# Mutating a minibinder against the chaperone Skp

On a glutamine-rich helical stretch of Skp sits a phenylalanine, a flat, oily ring among largely polar neighbours. Skp is a bacterial chaperone that shields unfolded outer membrane proteins, and this ring lay within the site covered by an 81-residue helical minibinder.

Target sequence: MKKMVLTAAAAIFATWSVGAFADHVGVVDMKAIFTSSPKVKEIKAQLEKQFDPQKEHLQKMAQALQLDVQNYQKNKTVMNKKELSDAQEKITKQEDAFREGQSQFQQDIFKAQNDQLQQFMESVKSAVAIVAKKDQLDLVIPSNDVLYTKDTMDITKAVLENLK

Starting binder: SFQSKEAESLYNKFLKKINKSPKKAEKIIKKAANILKSKYLYDESFVEENPDYEKHAYSFALIAVFYSEIYDKLEKLLDED

Computed backbone of the complex, before any changes:
């Protein structure tokens, strides 16, 4: 099923009482909003700044673990029982610490991405409302739900200008 | 739940692939992880150790909505037979 056909806006478009008033309807290209919005660029930079230190730390842990595994595999034939046991214990602790850190990092990214998306969509809704009020529009629908529209109905640029 | 229809669409494409071909689910998620590997610790090893593929798909959709090049690559992957 095509992703562009089955939104709530498609149901609104099917009602003749709404779709017949082209002068009072605006269309927004949501893909262009995500691609071109300066706010999305800021969100990406903020997320990278927030998570790059944690990512770097975990990458260093993974590198240290890889080296210790390689050294163990290289030297295990010349290690005594205590040395083997100590190396295996160290590697196990490193694996556990990395796995726990990786899981925590994944949870933190998930929450941050979801929070940022929620905030961005509220900003989009607010920008649409400002443009709709200025242009006296009754309805704004995403372009994905529209098979045809006149260029004069496209408010994407105006919405982008109202996104901070 | 998703605040973006774009994220929801990508997630639903993942779910359709995973549920239709559970035997291929790990492979699909690993390919997606490789596309994201430059973004925060998504590699094949992490997928192997954490086989909750629906949870991974949800994360991929959230990350991808902010990165149009990743979104396009994932969509292309999921549209392939």
């Amino acid at each position: 099923m095509k992703k562009m056909v089955l939104t709530a806006a498609a149901a609104i478009f099917a009602t003749w009482s709404v779709g017949a008033f082209a002068d009072h309807v605006g269309v927004v290209d949501m893909k262009a909003i995500f691609t071109s919005s300066p706010k999305v660029k800021e969100i990406k930079a903020q997320l990278e700044k927030q998570f790059d230190p944690q990512k770097e730390h975990l990458q260093k842990m993974a590198q240290a673990l890889q080296l210790d595994v390689q050294n163990y595999q290289k030297n295990k034939t010349v290690m005594n029982k205590k040395e083997l046991s100590d190396a295996q214990e160290k590697i196990t602790k490193q694996e556990d610490a990395f796995r726990e850190g990786q899981s925590q990092f994944q949870q933190d990214i998930f929450k941050a991405q979801n929070d940022q998306l929620q905030q961005f969509m509220e900003s989009v809704k607010s920008a649409v409302a400002i443009v709709a009020k200025k242009d006296q529009l009754d309805l704004v629908i995403p372009s994905n739900d529209v098979l045809y529209t006149k260029d004069t109905m496209d408010i994407t640029k105006a919405v982008l200008e109202n996104l901070k | 739940s998703f605040q973006s229809k774009e994220a929801e669409s990508l997630y639903n494409k993942f779910l359709k692939k995973i549920n239709k071909s559970p035997k291929k689910a790990e492979k699909i998620i690993k390919k997606a992880a490789n596309i994201l590997k430059s973004k925060y610790l998504y590699d094949e090893s992490f997928v192997e150790e954490n086989p909750d593929y629906e949870k991974h798909a949800y994360s991929f959709a959230l990350i991808a909505v902010f990165y149009s090049e990743i979104y396009d690559k994932l969509e292309k992957l999921l549209d392939e037979d």

The ring was Skp's Phe110, and the binder's fourth helix met it with Tyr58 and Leu62. The binder's second and third helices and the loop between them reached Skp residues including Lys55, Gln102 and Gln106, while its N-terminus lay beside Skp's Met121.

Each mutant below was made from the best design at that point, the current lead, and compared with it. All the structures and outcomes were computed, and none was checked by experiment.

## E49R

The binder bearing E49R was predicted to engage Skp less tightly than the starting design did. Glu49, on the binder's third helix, had formed a salt bridge with Skp's Arg99. With arginine in its place, the binder could not be positioned reliably on the target. Trading attraction for repulsion is a tempting explanation, but there was no dependable structure to support it. The starting design remained the lead.

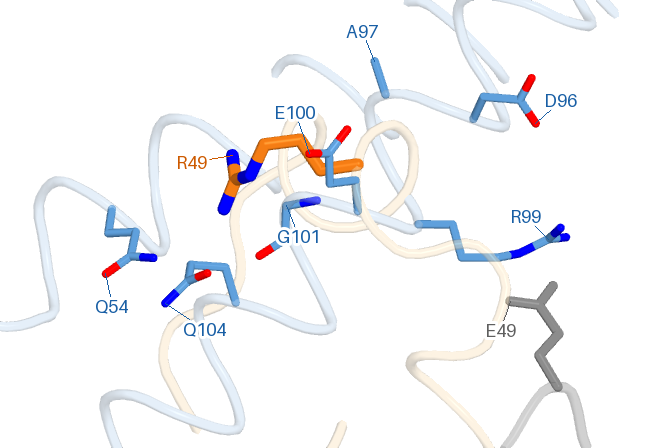
E49R laid onto the earlier design's pose, with the old side chain in gray, the new one in orange and Skp residues, including Arg99 and Glu100, in blue. The close-ups each come from a single predicted structure, whose polar contacts are dashed; the description keeps to bonds found in a majority of the models.

## E6Y

For mutant E6Y, predicted affinity was far higher than the current lead's. Glu6, on the binder's first helix, had only grazed Skp's Met30, Lys31, Phe34 and Asn144. Tyrosine settled against Lys31 and Phe34, probably because a broad ring suits both an aromatic neighbour and the hydrocarbon stem of a lysine.

Elsewhere, the binder's Ser4 moved from Skp's Leu117 to Met121, and the binder's Leu62 picked up that leucine. E6Y was carried forward.

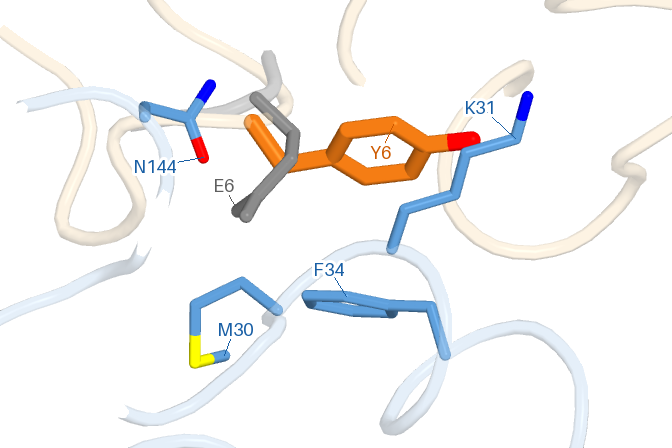
E6Y beside Skp's Met30, Lys31, Phe34 and Asn144.

## Y42H and L62I

Adding Y42H and L62I was expected to make binding much weaker. The binder's loop residue Tyr42 had rested against Skp's Gln106, while its Leu62 sat among Skp's Phe110, Gln113, Asn114 and Leu117. The mutant gave no trustworthy complex. Histidine offers a smaller ring, and isoleucine branches closer to the backbone than leucine, so either could have spoiled the fit. Neither was kept.

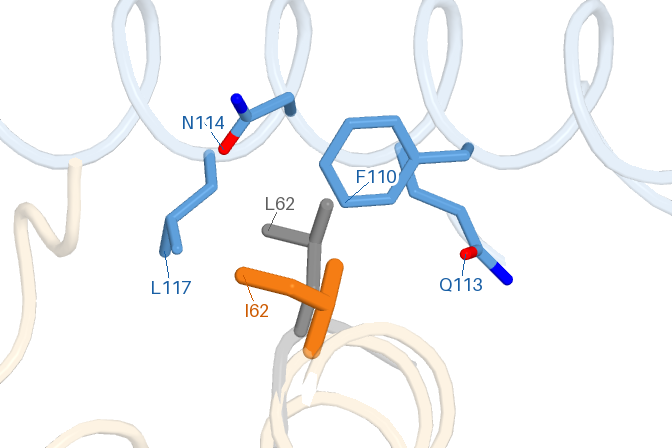
L62I among Skp's Phe110, Gln113, Asn114 and Leu117.

## L41E

In terms of predicted binding, L41E made the binder far inferior to the current lead. Leu41, in the loop after the binder's second helix, had nestled among Skp's Lys55, Leu58, Gln59 and Phe105, with a backbone hydrogen bond to Skp's Gln102. Where the mutant would sit was unclear. A carboxylate is costly to strip of water, which may have made it a poor guest in this partly oily recess, even with a lysine nearby.

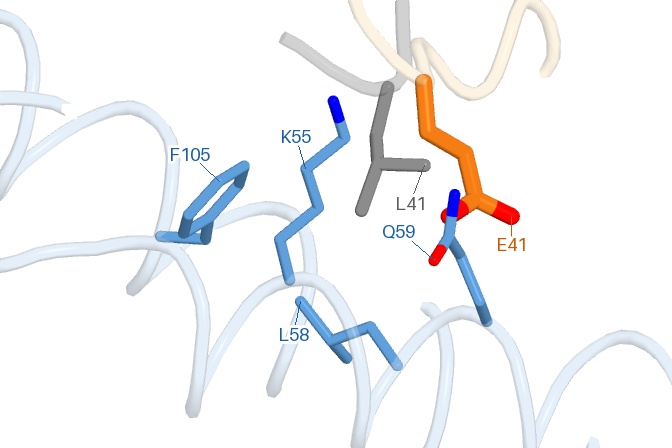
L41E laid onto the earlier design's pose, with Skp's Lys55, Leu58, Gln59 and Phe105.

## Q3R

The bottom line on Q3R was much poorer predicted binding. Gln3, near the binder's N-terminus, had lain against Skp's Gln118 and Met121, and the mutant found no convincing placement. Arginine's extra length or positive charge may have been hard to accommodate, though the contacts did not reveal a cause. Glutamine stayed.

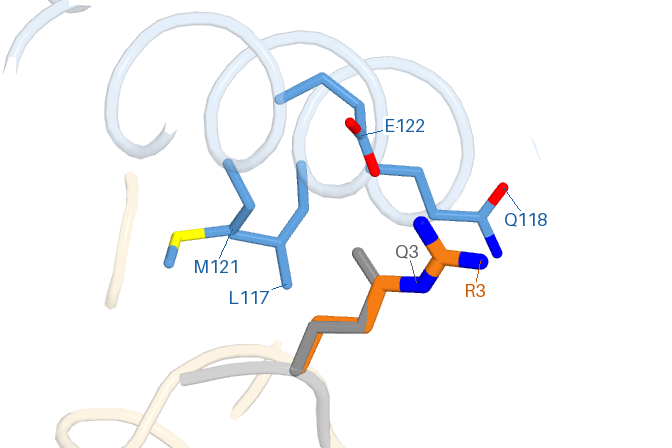
Q3R near Skp's Leu117, Gln118, Met121 and Glu122.

## Y58H and D72E

The binder carrying Y58H and D72E was predicted to hold Skp far less tightly than the current lead did. Its Tyr58 had leaned on Skp's Phe110, and its Asp72, on the fifth helix, had formed a salt bridge with Skp's Lys31. Neither replacement kept a consistent contact. The binder shifted, and its Leu62 lost touch with Skp's Leu117.

A smaller, more polar ring may have covered the phenylalanine poorly, or the longer acid may have missed its partner. The two effects could not be separated, and both mutations were dropped.

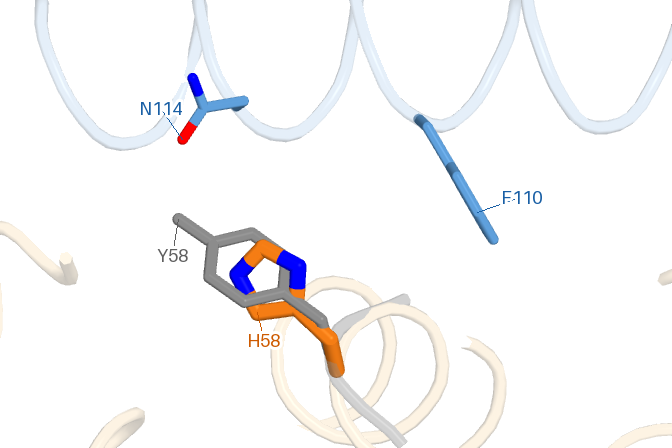
Y58H beside Skp's Phe110 and Asn114.

## L41H and Y67Q

With L41H and Y67Q together, computed affinity was far lower than the current lead's. The binder's Leu41 had occupied the recess by Skp's Leu58 and Phe105. Its Tyr67, just past the fourth helix, had lain along Skp's Lys44 and hydrogen-bonded to Skp's Glu48. Both mutations exchanged nonpolar surface for more polar groups, but the resulting complex was too uncertain to show which mattered. The lead was unchanged.

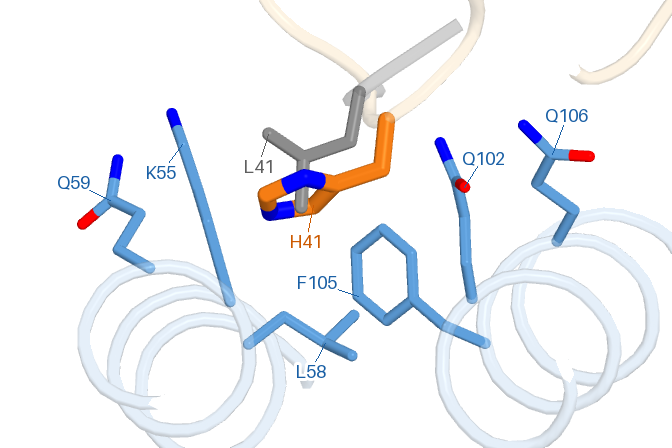
L41H with Skp's Lys55, Leu58, Gln59, Gln102, Phe105 and Gln106.

## F46H and L62Q

Introducing F46H and L62Q was expected to weaken binding greatly. Phe46, on the binder's third helix, had covered Skp's Gln102 and Gln106, and the binder's Leu62 had reached both Phe110 and Leu117 on Skp. No reliable arrangement emerged for the mutant. An amide seems ill suited to those hydrophobic partners, although the histidine could also have contributed. The pair was left behind.

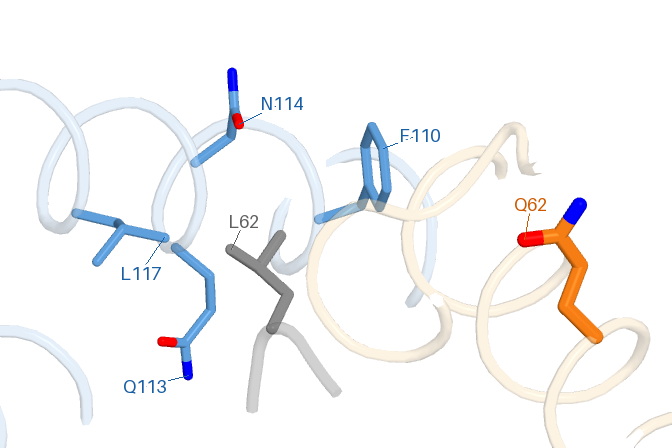
L62Q laid onto the earlier design's pose, with Skp's Phe110, Gln113, Asn114 and Leu117.

## E49R on the E6Y background

In modelled binding, E49R now made the binder superior to the current lead. Glu49's salt bridge to Skp's Arg99 disappeared, but the binder's Arg49 still lay against that residue, despite their like charges, and formed a hydrogen bond to Skp's Gln102. The binder also gained contacts from Tyr40 to Skp's Gln113 and from Ser59 to Skp's Phe110, plus a hydrogen bond from Asp43 to Skp's Gln102.

The same mutation had fared worse in the starting design, which differed only at position 6. Perhaps Tyr6 steadied the complex enough for arginine to find a useful position. The lead now carried E6Y and E49R.

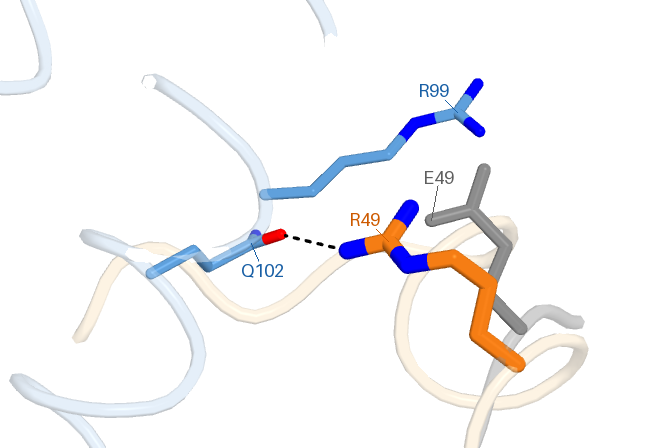
E49R beside Skp's Arg99 and Gln102.

## Y42R

The verdict on Y42R was much poorer predicted binding. The binder's Tyr42 had rested on Skp's Gln106, and the arginine mutant could not be placed with any certainty. A flat ring may have offered that glutamine a surface that a flexible, charged chain could not. This agreed with the earlier mutant containing Y42H, but here the loss could be traced to position 42 alone. Tyrosine stayed.

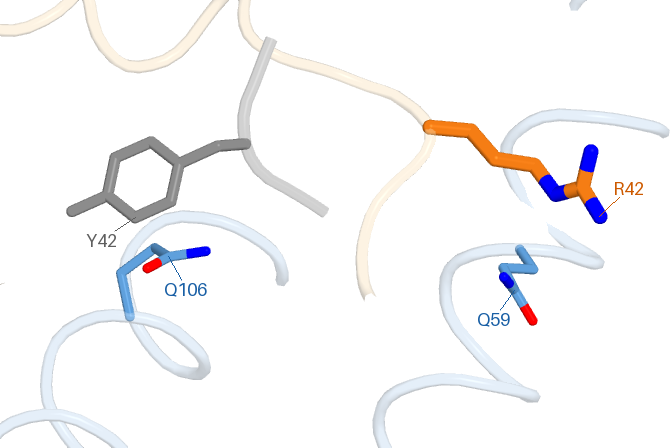
Y42R laid onto the earlier design's pose, near Skp's Gln59 and Gln106.

## F46Y and Y67D

The binder bearing F46Y and Y67D was predicted to engage Skp more tightly than the current lead did. Its Tyr46 kept the ring's contacts with Skp's Gln102 and Gln106 and added Ser103. Its Asp67 gave up the hydrogen bond to Skp's Glu48 but stayed against Skp's Lys44, now with a salt bridge.

A hydroxyl plausibly suited the polar surface, as an acid suited the lysine, though neither could take the credit alone. There were possible costs too: the binder's Lys39 came close to Skp's Lys44, and its Tyr40 parted from Skp's Gln113. Both mutations joined the lead.

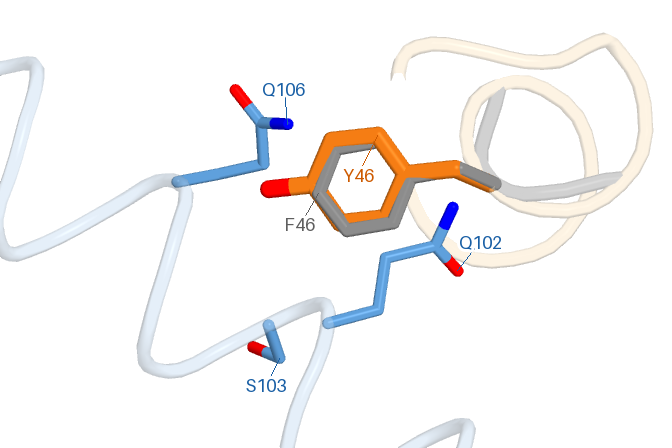
F46Y against Skp's Gln102, Ser103 and Gln106.

## Y6L

Mutant Y6L had far lower predicted affinity than the current lead. By now, the binder's Tyr6 touched Skp's Met30 as well as Lys31 and Phe34. Leucine kept the latter contacts but lost Met30, and new salt bridges from the binder's Asp72 and Glu75 to Skp's Lys31 did not compensate. Since tyrosine outranked both glutamate and leucine, its reach and flat ring probably mattered more than hydrophobicity alone. It was retained.

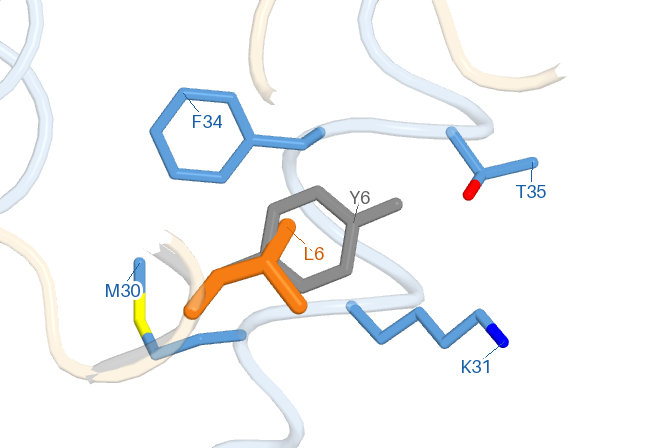
Y6L beside Skp's Met30, Lys31, Phe34 and Thr35.

## I63L

Adding I63L was expected to leave binding about the same. Ile63, on the binder's fourth helix, had only brushed Skp's Gln113, whereas leucine sat against both that residue and Skp's Ile109. The binder's Phe66 also gained contacts with Skp's Phe34, Val40 and Leu47.

Meanwhile, the binder's Phe2 and Gln3 came away from Skp's Leu117 and Met121, and its Lys39 lost a backbone hydrogen bond to Skp's Lys55. Gains and losses may have cancelled out. The lead kept isoleucine.

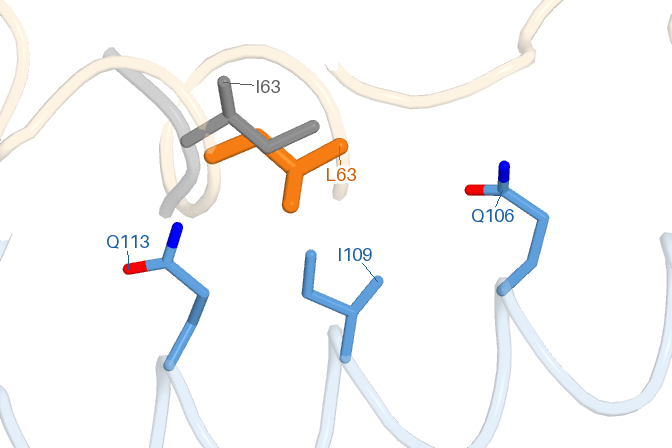
I63L near Skp's Gln106, Ile109 and Gln113.

## D43E

As far as predicted binding went, D43E left the binder far inferior to the current lead. Asp43, in the binder's loop, had hydrogen-bonded to Skp's Gln102, and the mutant had no well-defined position on the target. Glutamate has the same charge and is just one carbon longer, so the trouble was probably geometric, affecting either that bond or the loop's shape. Aspartate stayed.

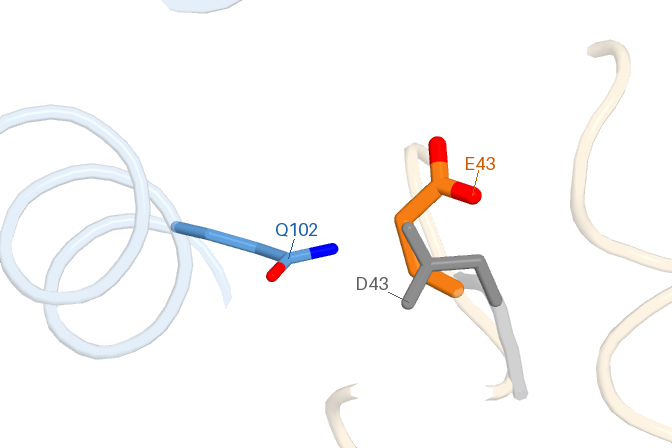
D43E laid onto the earlier design's pose, beside Skp's Gln102.

## Q3R and L62V

The upshot of Q3R with L62V was much poorer computed binding. The binder's Gln3 had touched Skp's Met121, and its Leu62 had met Skp's Phe110, Asn114 and Leu117. The mutant yielded no dependable complex. Valine may have been too short for that patch, but Q3R alone had already caused a large drop in an earlier lead, so this said little about valine. Neither was adopted.

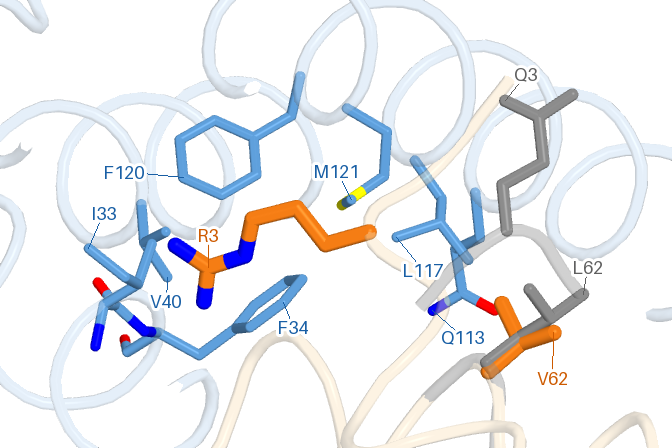
L62V and Q3R laid onto the earlier design's pose, with Skp residues including Phe34, Gln113, Leu117 and Met121.

## L41G

The binder with L41G was predicted to engage Skp about as tightly as the current lead did. Removing the side chain erased its contacts with Skp's Lys55, Leu58, Gln59 and Phe105, and the binder's Lys39 lost its backbone hydrogen bond to Skp's Lys55. Yet Gly41 kept the backbone hydrogen bonds to Skp's Gln102 and Gln106.

The backbone apparently mattered more here than filling the recess, suggesting that glutamate had done harm by adding something unsuitable. With no clear gain, the lead retained leucine.

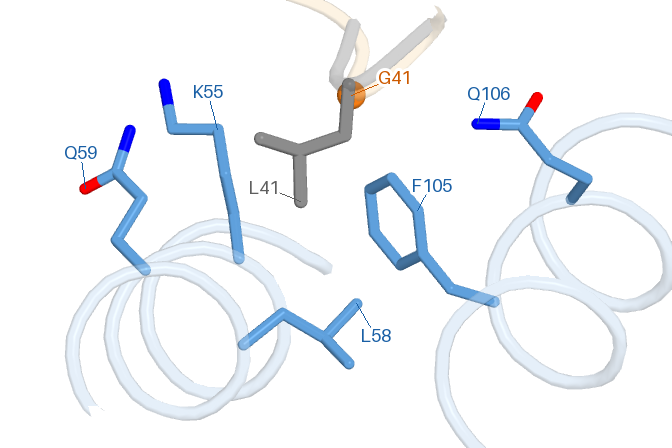
L41G with Skp's Lys55, Leu58, Gln59, Phe105 and Gln106.

## L41V

For L41V, predicted affinity was far lower than the current lead's. The binder's Leu41 had filled the recess while hydrogen-bonding through its backbone, but the valine mutant could not be placed reliably. Lost bulk was an unlikely cause, given that glycine was tolerated. Valine branches right beside the backbone and may have disfavored the loop shape needed to reach Skp's Gln102 and Gln106. It was not kept.

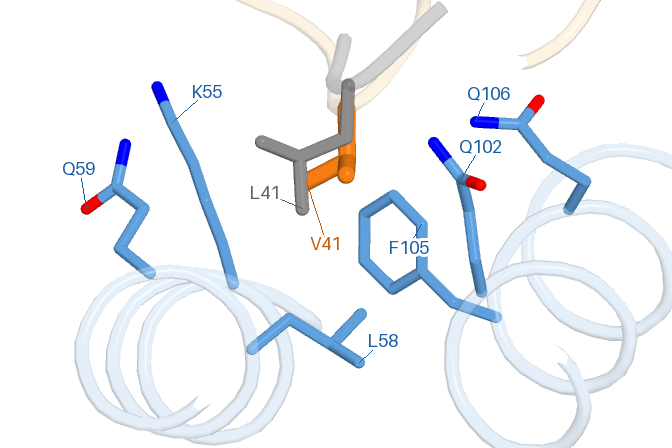
L41V with Skp's Lys55, Leu58, Gln59, Gln102, Phe105 and Gln106.

## What Skp wants from a binder

The best design overall carried E6Y, F46Y, E49R and Y67D. Its predicted binding was far better than the starting design's, and its interface was modelled with confidence.

Final binder: SFQSKYAESLYNKFLKKINKSPKKAEKIIKKAANILKSKYLYDESYVERNPDYEKHAYSFALIAVFDSEIYDKLEKLLDED

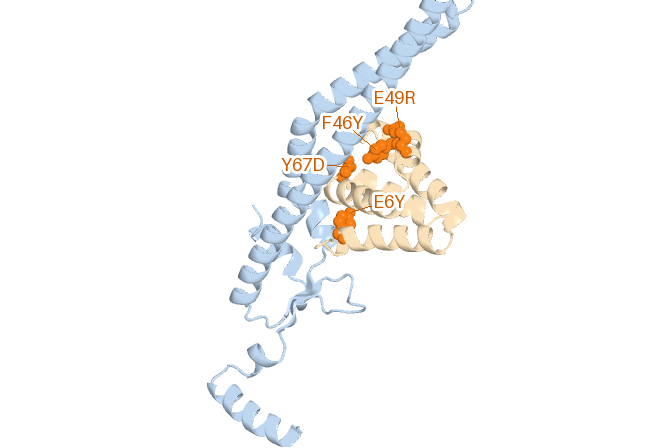
The whole final complex, with Skp in pale blue, the binder in pale orange and side chains that differ from the start as orange spheres.

The predictions favored an aromatic ring at binder position 6, against Skp's Met30, Lys31 and Phe34. Along the binder's fourth helix, hydrophobic Tyr58, Leu62, Val65 and Phe66 covered Skp's Phe110, Leu117, Phe34 and Ile43. Every mutant altering position 58 or 62 fared much worse, although each carried a second mutation. Position 63 accepted isoleucine or leucine.

Around Skp's Gln102 and Gln106, the predictions favored a precisely shaped binder loop: leucine or glycine at 41 with its backbone hydrogen bonds, tyrosine at 42 and the short acid aspartate at 43. Tyrosine at 46 and aspartate at 67, the latter facing Skp's Lys44, were favored as a pair. Arginine at 49 helped only once Tyr6 was present.

The choices to avoid, by the same predictions, were glutamate or valine at binder position 41, arginine at 3 or 42, glutamate or leucine at 6, and even the modest lengthening of Asp43 to glutamate.